The target is a NUDIX domain-containing protein from Micrococcaceae.

Target sequence: MSNTVTISGDATAIPHSRTVIAVVVEWRGKLALFKRSQRLDHDQGLWHCITGFMEEGASPNQQAAQELQEETGLRTEDLLGFRQGQNVVVIDSQQLPWMIHTFVAISSTRRMTIDWEHDAYRWTSVGRIKRFANRVSWLDSVLSATGYVSDNASPPQLR

Starting minibinder sequence: MEIEEDIVIRYFVKVKRLFRRLMKNEKLSGAEKEIIRNLYFATSDLMKLFRKGDIGLDEYIEKINKLEAALKKFE

Predicted structure:
């Protein structure tokens, strides 16, 4: 049997460079949406959750906590809970798969200090997320994978 | 197998880490941090050019390395 070789072109062989984390931030039953900066390389100005590329040497859990702190200022002691959701595979515009490790951070505080990567944040109810028409195409898949919406849609295409 | 986009992402992530470290450095002035931020936004512009096909992999690597070197001067 071949080891990890050429056969692993499947979804299970998604390279580390195409692996990201996504963190849904909740406070008292509301979810935070973050407006991506107009200066970013993609999805500029769209509403999303906290995301980041996987770095070498970190577990998905460690990476998610690091991105959360860097981008919102929320430290472990600010959280009432931190849990992993289901993984999601998303297909980009070149038909390449991306692995998304999803997480939920339950914040004890409403106040966050966003960094340069985001222009704004808003707390909203789950039912009102549809009103953010300018949201990243795979946000809904993350919300499904973390249990905030009851149904999953077809995998969205990354931009 | 590693494709060109995977290589480009690896360089981009390395520069993003350097940028984040610099922005946390309390010894850098606000003016220095503005320069650093603009250099980092240039890396985002470079990624857009690559994705549009306006530059190839070799040109991307050459230019991202120059941007990284410019950022390293603030370490």
């Amino acid at each position: 049997m071949s080891n990890t070789v050429t056969i692993s072109g499947d979804a299970t062989a998604i390279p580390h460079s195409r692996t990201v984390i996504a963190v849904v931030v909740e406070w008292r039953g509301k979810l935070a949406l973050f407006k991506r900066s107009q200066r970013l390389d993609h999805d500029q100005g769209l509403w999303h959750c906290i995301t980041g590329f996987m770095e070498e040497g970190a577990s998905p859990n460690q990476q998610a906590a690091q991105e959360l702190q860097e981008e919102t200022g929320l430290r472990t002691e600010d959280l009432l809970g931190f849990r992993q959701g289901q993984n999601v595979v998303v297909i980009d515009s070149q038909q390449l798969p991306w692995m998304i490790h999803t997480f939920v951070a339950i914040s004890s505080t409403r106040r966050m200090t966003i960094d340069w990567e985001h222009d704004a944040y808003r707390w909203t109810s789950v039912g009102r997320i549809k009103r953010f028409a300018n949201r990243v195409s795979w946000l809904d898949s993350v919300l499904s994978a973390t249990g905030y919406v009851s149904d999953n849609a077809s995998p969205p295409q990354l931009r | 197998m590693e494709i060109e986009e995977d290589i480009v992402i690896r360089y981009f992530v390395k520069v993003k880490r350097l940028f984040r470290r610099l922005m946390k450095n309390e010894k850098l002035s606000g003016a220095e941090k503005e320069i650093i931020r603009n250099l980092y936004f240039a890396t985002s512009d470079l990624m857009k050019l690559f994705r549009k096909g306006d530059i190839g992999l070799d040109e991307y690597i050459e230019k991202i390395n120059k941007l990284e070197a410019a950022l390293k001067k603030f370490e």

Every structure and effect described here is computed rather than measured, and each outcome rests on how a prediction rates the interface.

## Round 1: F12L and Y40E

The paired mutations F12L and Y40E are predicted to be severely damaging. In the starting binder, Phe12 on helix 1 lies against the target's Phe53, and Tyr40 on helix 2 against its Trp116. The mutant cannot be placed reliably on the target, so there are no new contacts to inspect. Losing both aromatic pairings is a plausible cause, but the blame cannot be divided, and the starting design stays.

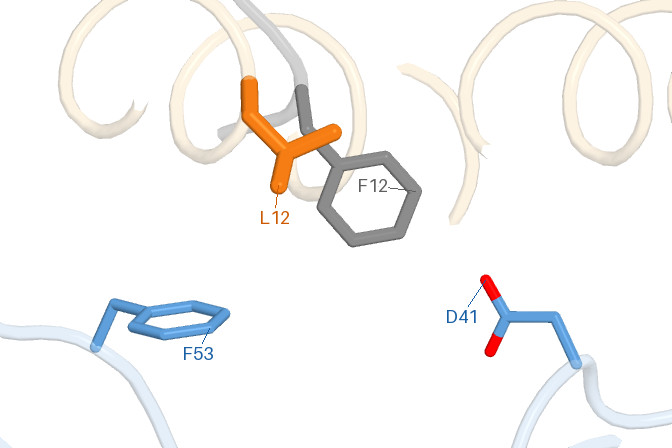
The F12L site near Asp41 and Phe53, with the old side chain in gray, the new one in orange and target residues in blue. Throughout, dashed lines are the polar contacts of just the one model drawn; some don't hold up in repeat predictions, and the text doesn't count them.

## Round 2: N38E and K48R

With N38E and K48R, both on helix 2, computed binding goes up. The binder's Asn38 had no consistent partner, whereas glutamate forms a salt bridge with the target's Arg39. Arg48 does what the lysine did, hydrogen bonding to the backbone of target Leu40 and resting against Asp41. The new charge pair is the likelier explanation, though this round alone cannot separate the mutations. Both are carried forward.

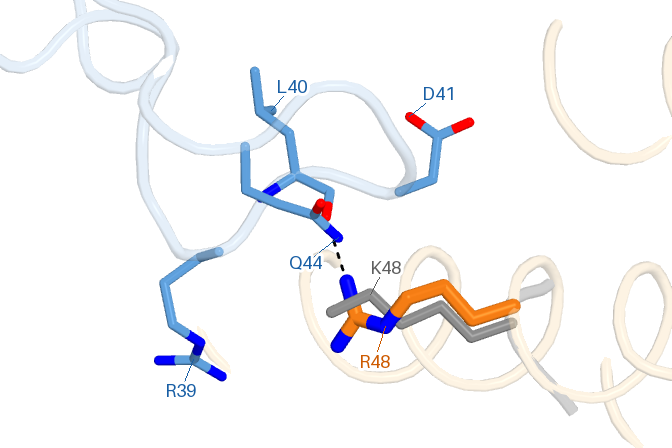
K48R beside the target's Arg39, Leu40, Asp41 and Gln44.

## Round 3: E38I

E38I is computed to be unfavorable relative to the best design so far. Isoleucine cannot pair with the target's Arg39 and finds no other lasting contact. A salt bridge appears between binder Arg20 and target Glu70, but evidently does not compensate. Since Arg48 is still present, this argues that Glu38 contributes in its own right, and it is retained.

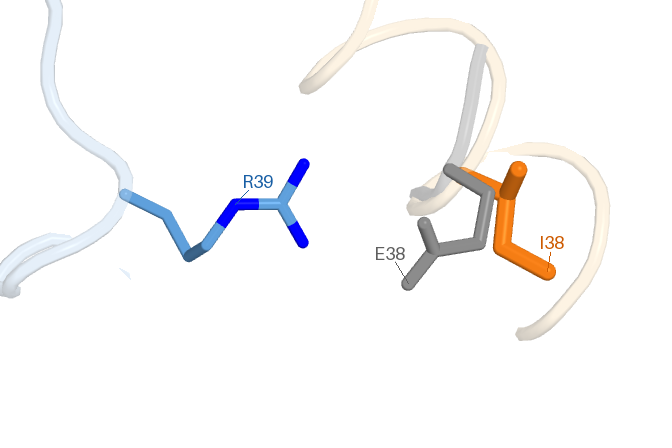
E38I and the target's Arg39.

## Round 4: A70E

A70E leaves computed binding essentially unchanged. This position is on the binder's helix 3, and neither side chain engages the target. Elsewhere, binder Tyr40 and Phe41 lose contact with target Trp116, Arg37 moves against it, and Tyr40 hydrogen bonds to target Glu117. Those shifts have no apparent net effect, and the mutation is not kept.

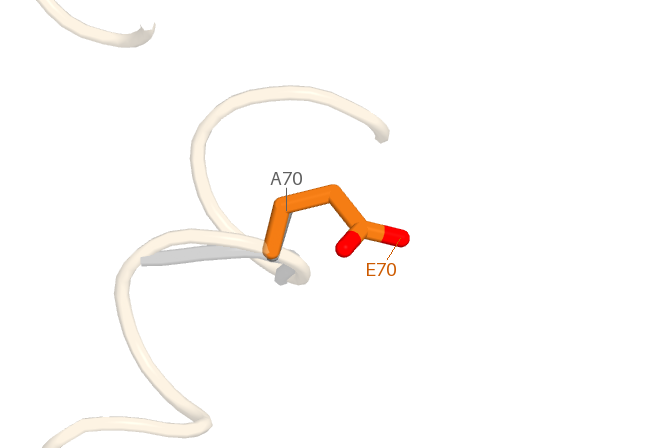
A70E, with no target residue close enough to be drawn.

## Round 5: D6Y

The D6Y mutant is expected to be a much weaker binder. Asp6, early in helix 1, nestles against Pro15 and Ser17 in a target loop, hydrogen bonding to the serine and forming a salt bridge with Arg18. With tyrosine, the prediction no longer settles on a credible complex. A bulky, neutral ring probably cannot stand in for a small carboxylate at this site, so Asp6 stays.

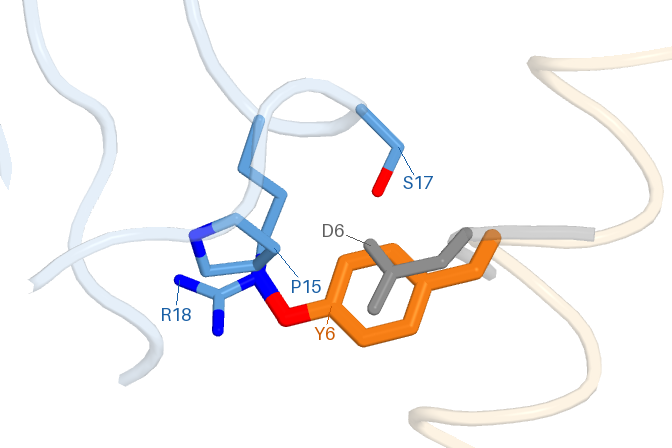
D6Y among the target's Pro15, Ser17 and Arg18.

## Round 6: D54K

D54K is predicted to be tolerated, with no real gain or loss. The residue sits in a binder loop and has no stable contact with the target in either form, which likely explains why even a charge reversal passes unnoticed. The best design so far keeps its aspartate.

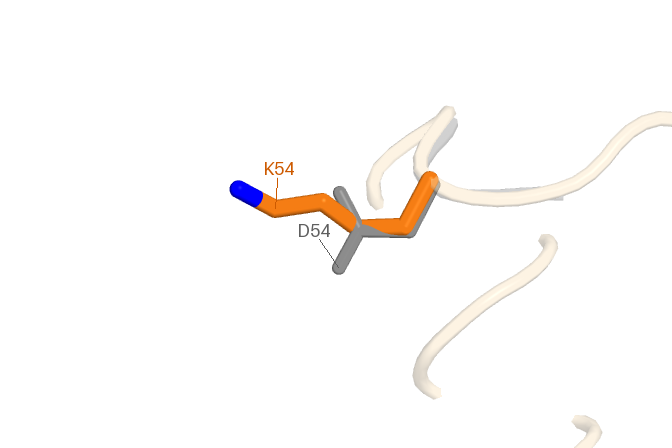
D54K, with no target residue within drawing range.

## Round 7: I3Y and F41V

Computed binding goes down when I3Y and F41V are made together. Near the binder's N-terminus, Tyr3 leans on the target's Leu96 just as isoleucine did. On helix 2, Phe41 touched both Arg39 and Trp116 of the target, while the shorter valine reaches only Arg39. That lost aromatic contact is the more obvious suspect, but the tyrosine cannot be cleared. Neither mutation is kept.

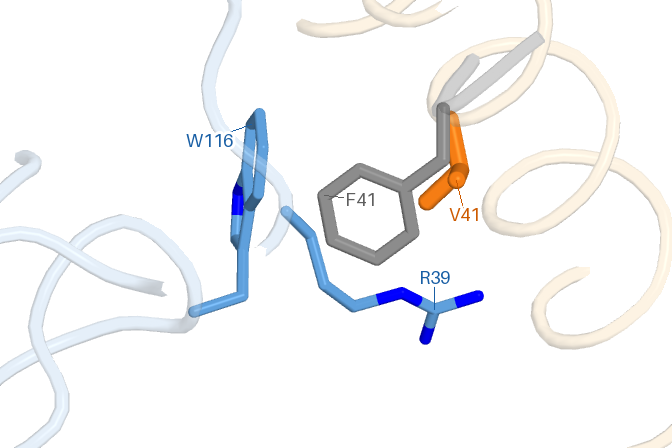
F41V with the target's Arg39 and Trp116.

## Round 8: R17F

R17F is predicted to be advantageous. In the best design so far, Arg17 on helix 1 only grazes the target's Glu55. Phenylalanine settles against Phe53, Met54 and Glu55, extending the nonpolar patch that binder Ile9, Phe12 and Val13 form around Phe53. A broad ring covering this surface seems to be worth more than a marginal approach to an opposite charge. Phe17 is carried forward.

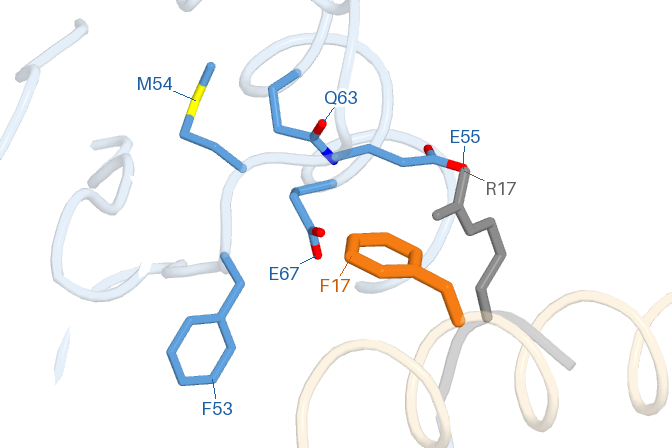
R17F near the target's Phe53, Met54, Glu55, Gln63 and Glu67.

## Round 9: F41P

For F41P, the computed effect is unfavorable. Proline gives up the contacts that Phe41 made with target Arg39 and Trp116. The binder also loses the salt bridge from Glu38 to Arg39 and the contact from Phe17 to Met54. Proline lacks a backbone NH and may distort helix 2, which could account for these wider losses. As in round 7, removing the ring accompanies a decline, and Phe41 stays.

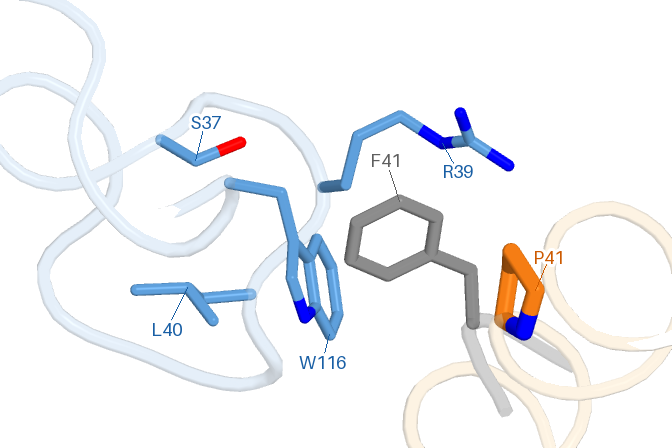
F41P alongside the target's Ser37, Arg39, Leu40 and Trp116.

## Round 10: R48K

R48K, which restores the starting residue, makes no appreciable difference to computed binding. Lysine keeps both the hydrogen bond to the backbone of target Leu40 and the contact with Asp41. Either long, basic side chain appears to serve, which points to N38E as the source of the gain in round 2. Arg48 remains in the design.

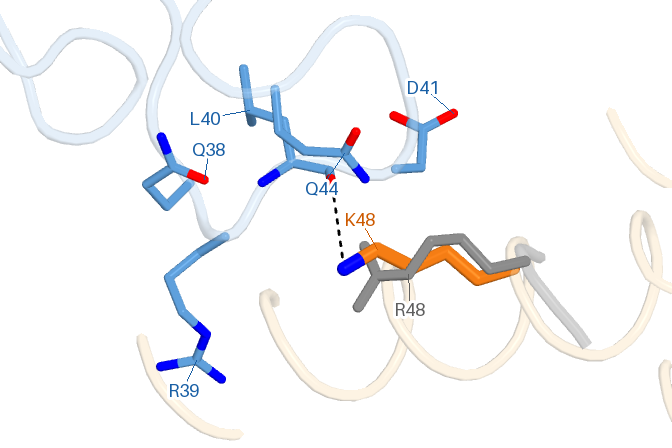
R48K next to the target's Gln38, Arg39, Leu40, Asp41 and Gln44.

## Round 11: R48S

R48S is expected to give a weaker binder. Serine hydrogen bonds to the backbone of target Asp41, but loses arginine's bond to Leu40 and its packing against Asp41. Binder Phe17 also slips away from target Met54. Given that lysine works here, the position probably needs length, positive charge or both, and a hydrogen bond alone is not enough. The serine is dropped.

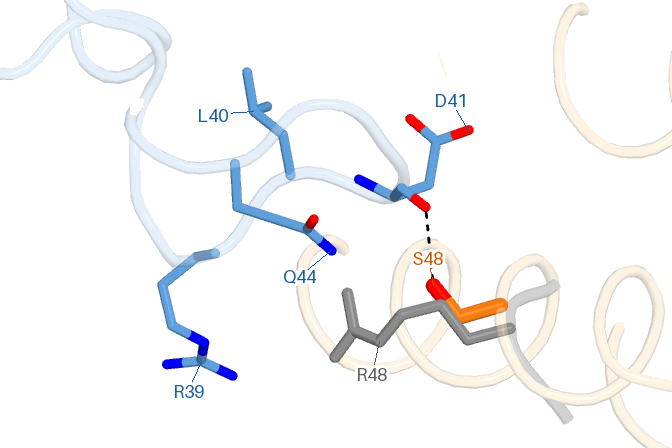
R48S and the target's Arg39, Leu40, Asp41 and Gln44.

## Round 12: F17L

With F17L, computed binding goes down. Leucine still touches the target's Glu55 but no longer meets Phe53 or Met54. Taken with the original arginine, this suggests that being hydrophobic is not sufficient, and that the size and flat face of the ring are what span the patch. Phe17 is retained.

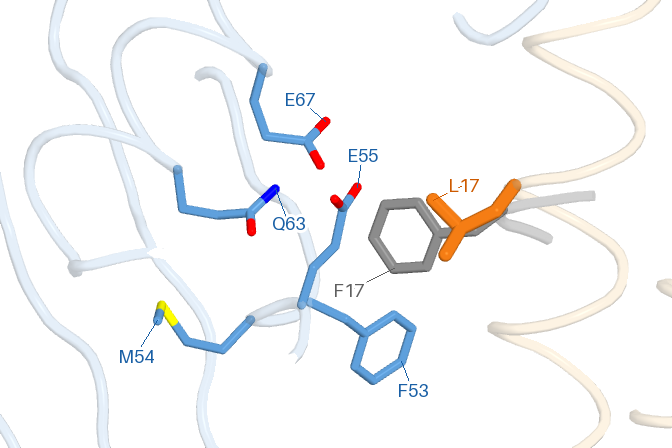
F17L near the target's Phe53, Met54, Glu55, Gln63 and Glu67.

## Round 13: R20Y

The prediction for R20Y is that it is damaging. From helix 1, Arg20 reaches into an acidic cluster, forming salt bridges with Glu67 and Glu71 on a target helix and Glu117 on a loop, while lying against Glu70. Tyrosine hydrogen bonds to Glu71 and Glu117 and touches Glu70 and Trp116. Nearby, binder Met23 gains contact with Trp116, and Tyr40 leaves it for a hydrogen bond to Glu117. The site remains well occupied, but neutral contacts presumably cannot replace a positive charge among these carboxylates. Arg20 stays.

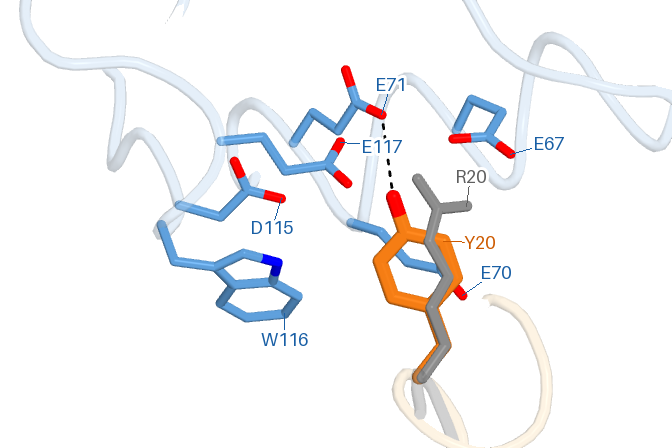
R20Y amid the target's Glu67, Glu70, Glu71, Asp115, Trp116 and Glu117.

## Round 14: S44N

S44N is computed to be favorable. Ser44 on helix 2 already touches the target's Leu40 and Asp41. Asparagine preserves these contacts, and its longer amide side chain adds a hydrogen bond to the Asp41 backbone. Binder Met23 and Tyr40 rearrange as they did in round 13, where the result was a decline, so the new bond is the more convincing explanation. Asn44 joins the best design so far.

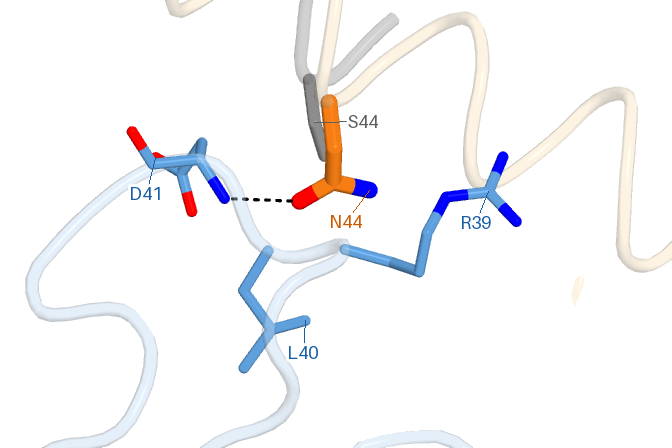
S44N beside the target's Arg39, Leu40 and Asp41.

## Round 15: E2A and M47L

Together, E2A and M47L lower computed binding. In the binder's N-terminal loop, Ala2 picks up a contact with target Leu96 that glutamate lacked, but Ile3 loses its own. On helix 2, Leu47 touches target Asp41 as methionine did, while the neighboring Arg48 loses its contact with Asp41 and a hydrogen bond to the Arg39 backbone. The cost may therefore come from disturbed neighbors, though it cannot be assigned to either mutation. Both are discarded.

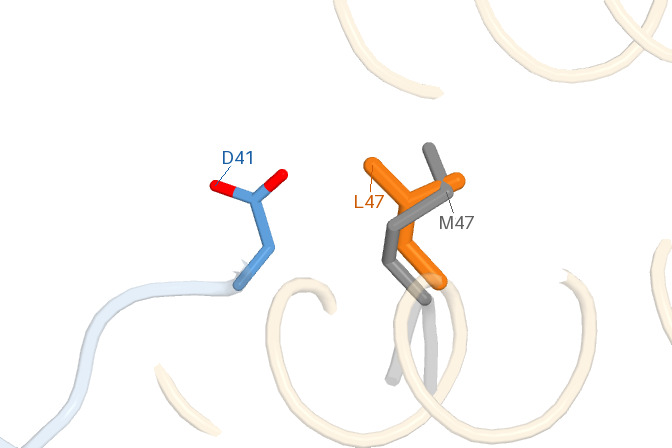
M47L and the target's Asp41.

## Round 16: I61V

The I61V mutant is expected to bind about as well as the best design so far. Neither side chain engages the target from this position on helix 3, so trimming a methyl group has little evident bearing on the interface. Ile61 is left in place.

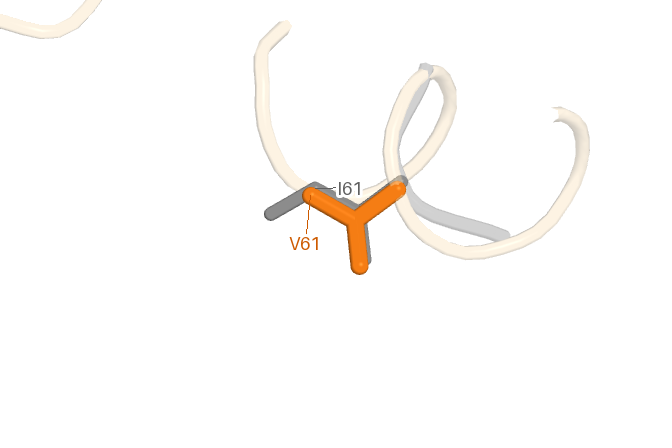
I61V, with no target residue near enough to show.

## Round 17: R21K

Computed binding holds level with R21K. Although it follows Arg20 on the binder's helix 1, position 21 has no persistent target partner as either arginine or lysine, and the swap preserves the charge. It is not carried forward.

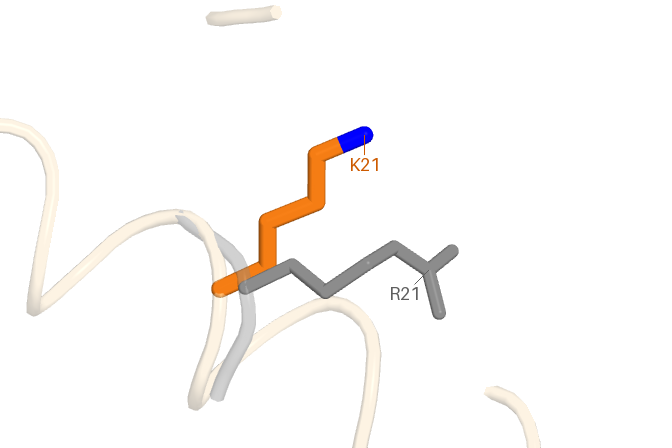
R21K, with no target residue in drawing range.

## Round 18: Y11K

Y11K is predicted to be tolerated but neutral. Neither tyrosine nor lysine at this helix 1 position holds on to the target. Binder Ile9 gains a contact with target Arg18, without a discernible benefit, and Tyr11 stays.

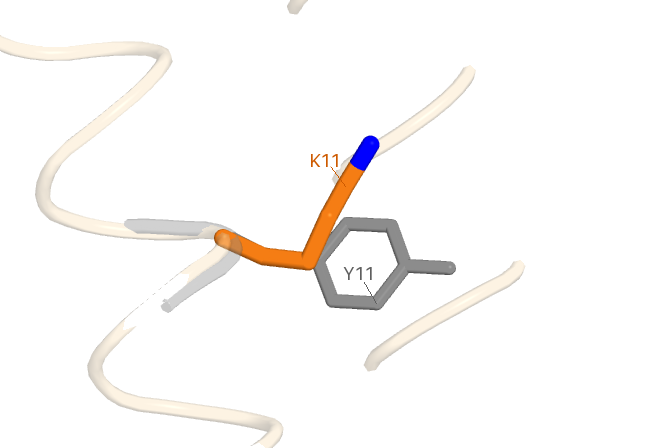
Y11K, with no target residue close enough to appear.

## The final design

The best design overall is the one from round 14, carrying R17F, N38E, S44N and K48R. Its modelled interface is confident, and it is expected to be a much stronger binder than the starting design.

Final sequence: MEIEEDIVIRYFVKVKFLFRRLMKNEKLSGAEKEIIRELYFATNDLMRLFRKGDIGLDEYIEKINKLEAALKKFE

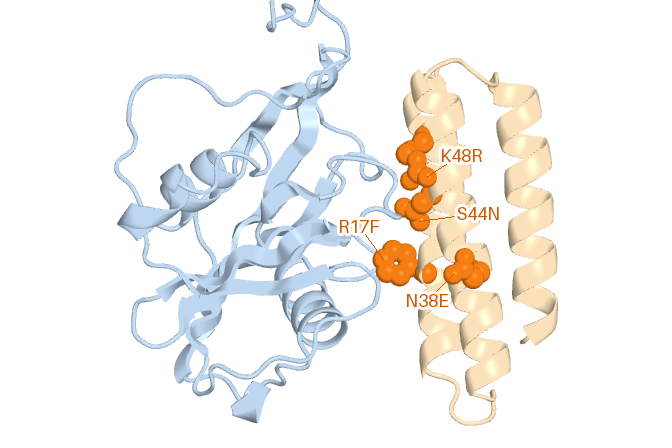
The final complex, with the target in pale blue, the binder in pale orange and the side chains that differ from the start as orange spheres.

## What this target wants

The predictions favor a binder that matches both nonpolar and charged patches using helices 1 and 2. On helix 1, Ile9, Phe12, Val13 and Phe17 cover the target's Phe53, and position 17 does better with an aromatic ring than with leucine or arginine. To one side, a small acid at position 6 meets target Ser17 and Arg18. To the other, Arg20 supplies positive charge to the glutamate cluster, flanked by Lys16 and Lys24, which were not varied.

On helix 2, the predictions favor glutamate at position 38 for target Arg39, and phenylalanine at 41 between Arg39 and Trp116. The target loop from Arg39 to Asp41 offers backbone hydrogen bonds, suited to asparagine at position 44 and arginine or lysine at 48, while binder Arg51 pairs with the Asp41 side chain.

The changes to avoid, by these predictions, are replacing the charges at 6, 20 or 38 with neutral residues, shrinking the side chain at 17 or 48, and putting proline at 41. Exchanging Phe12 and Tyr40 together for leucine and glutamate is especially costly. The substitutions tried at 11, 21, 54, 61 and 70, none of which engages the target, leave computed binding about where it was.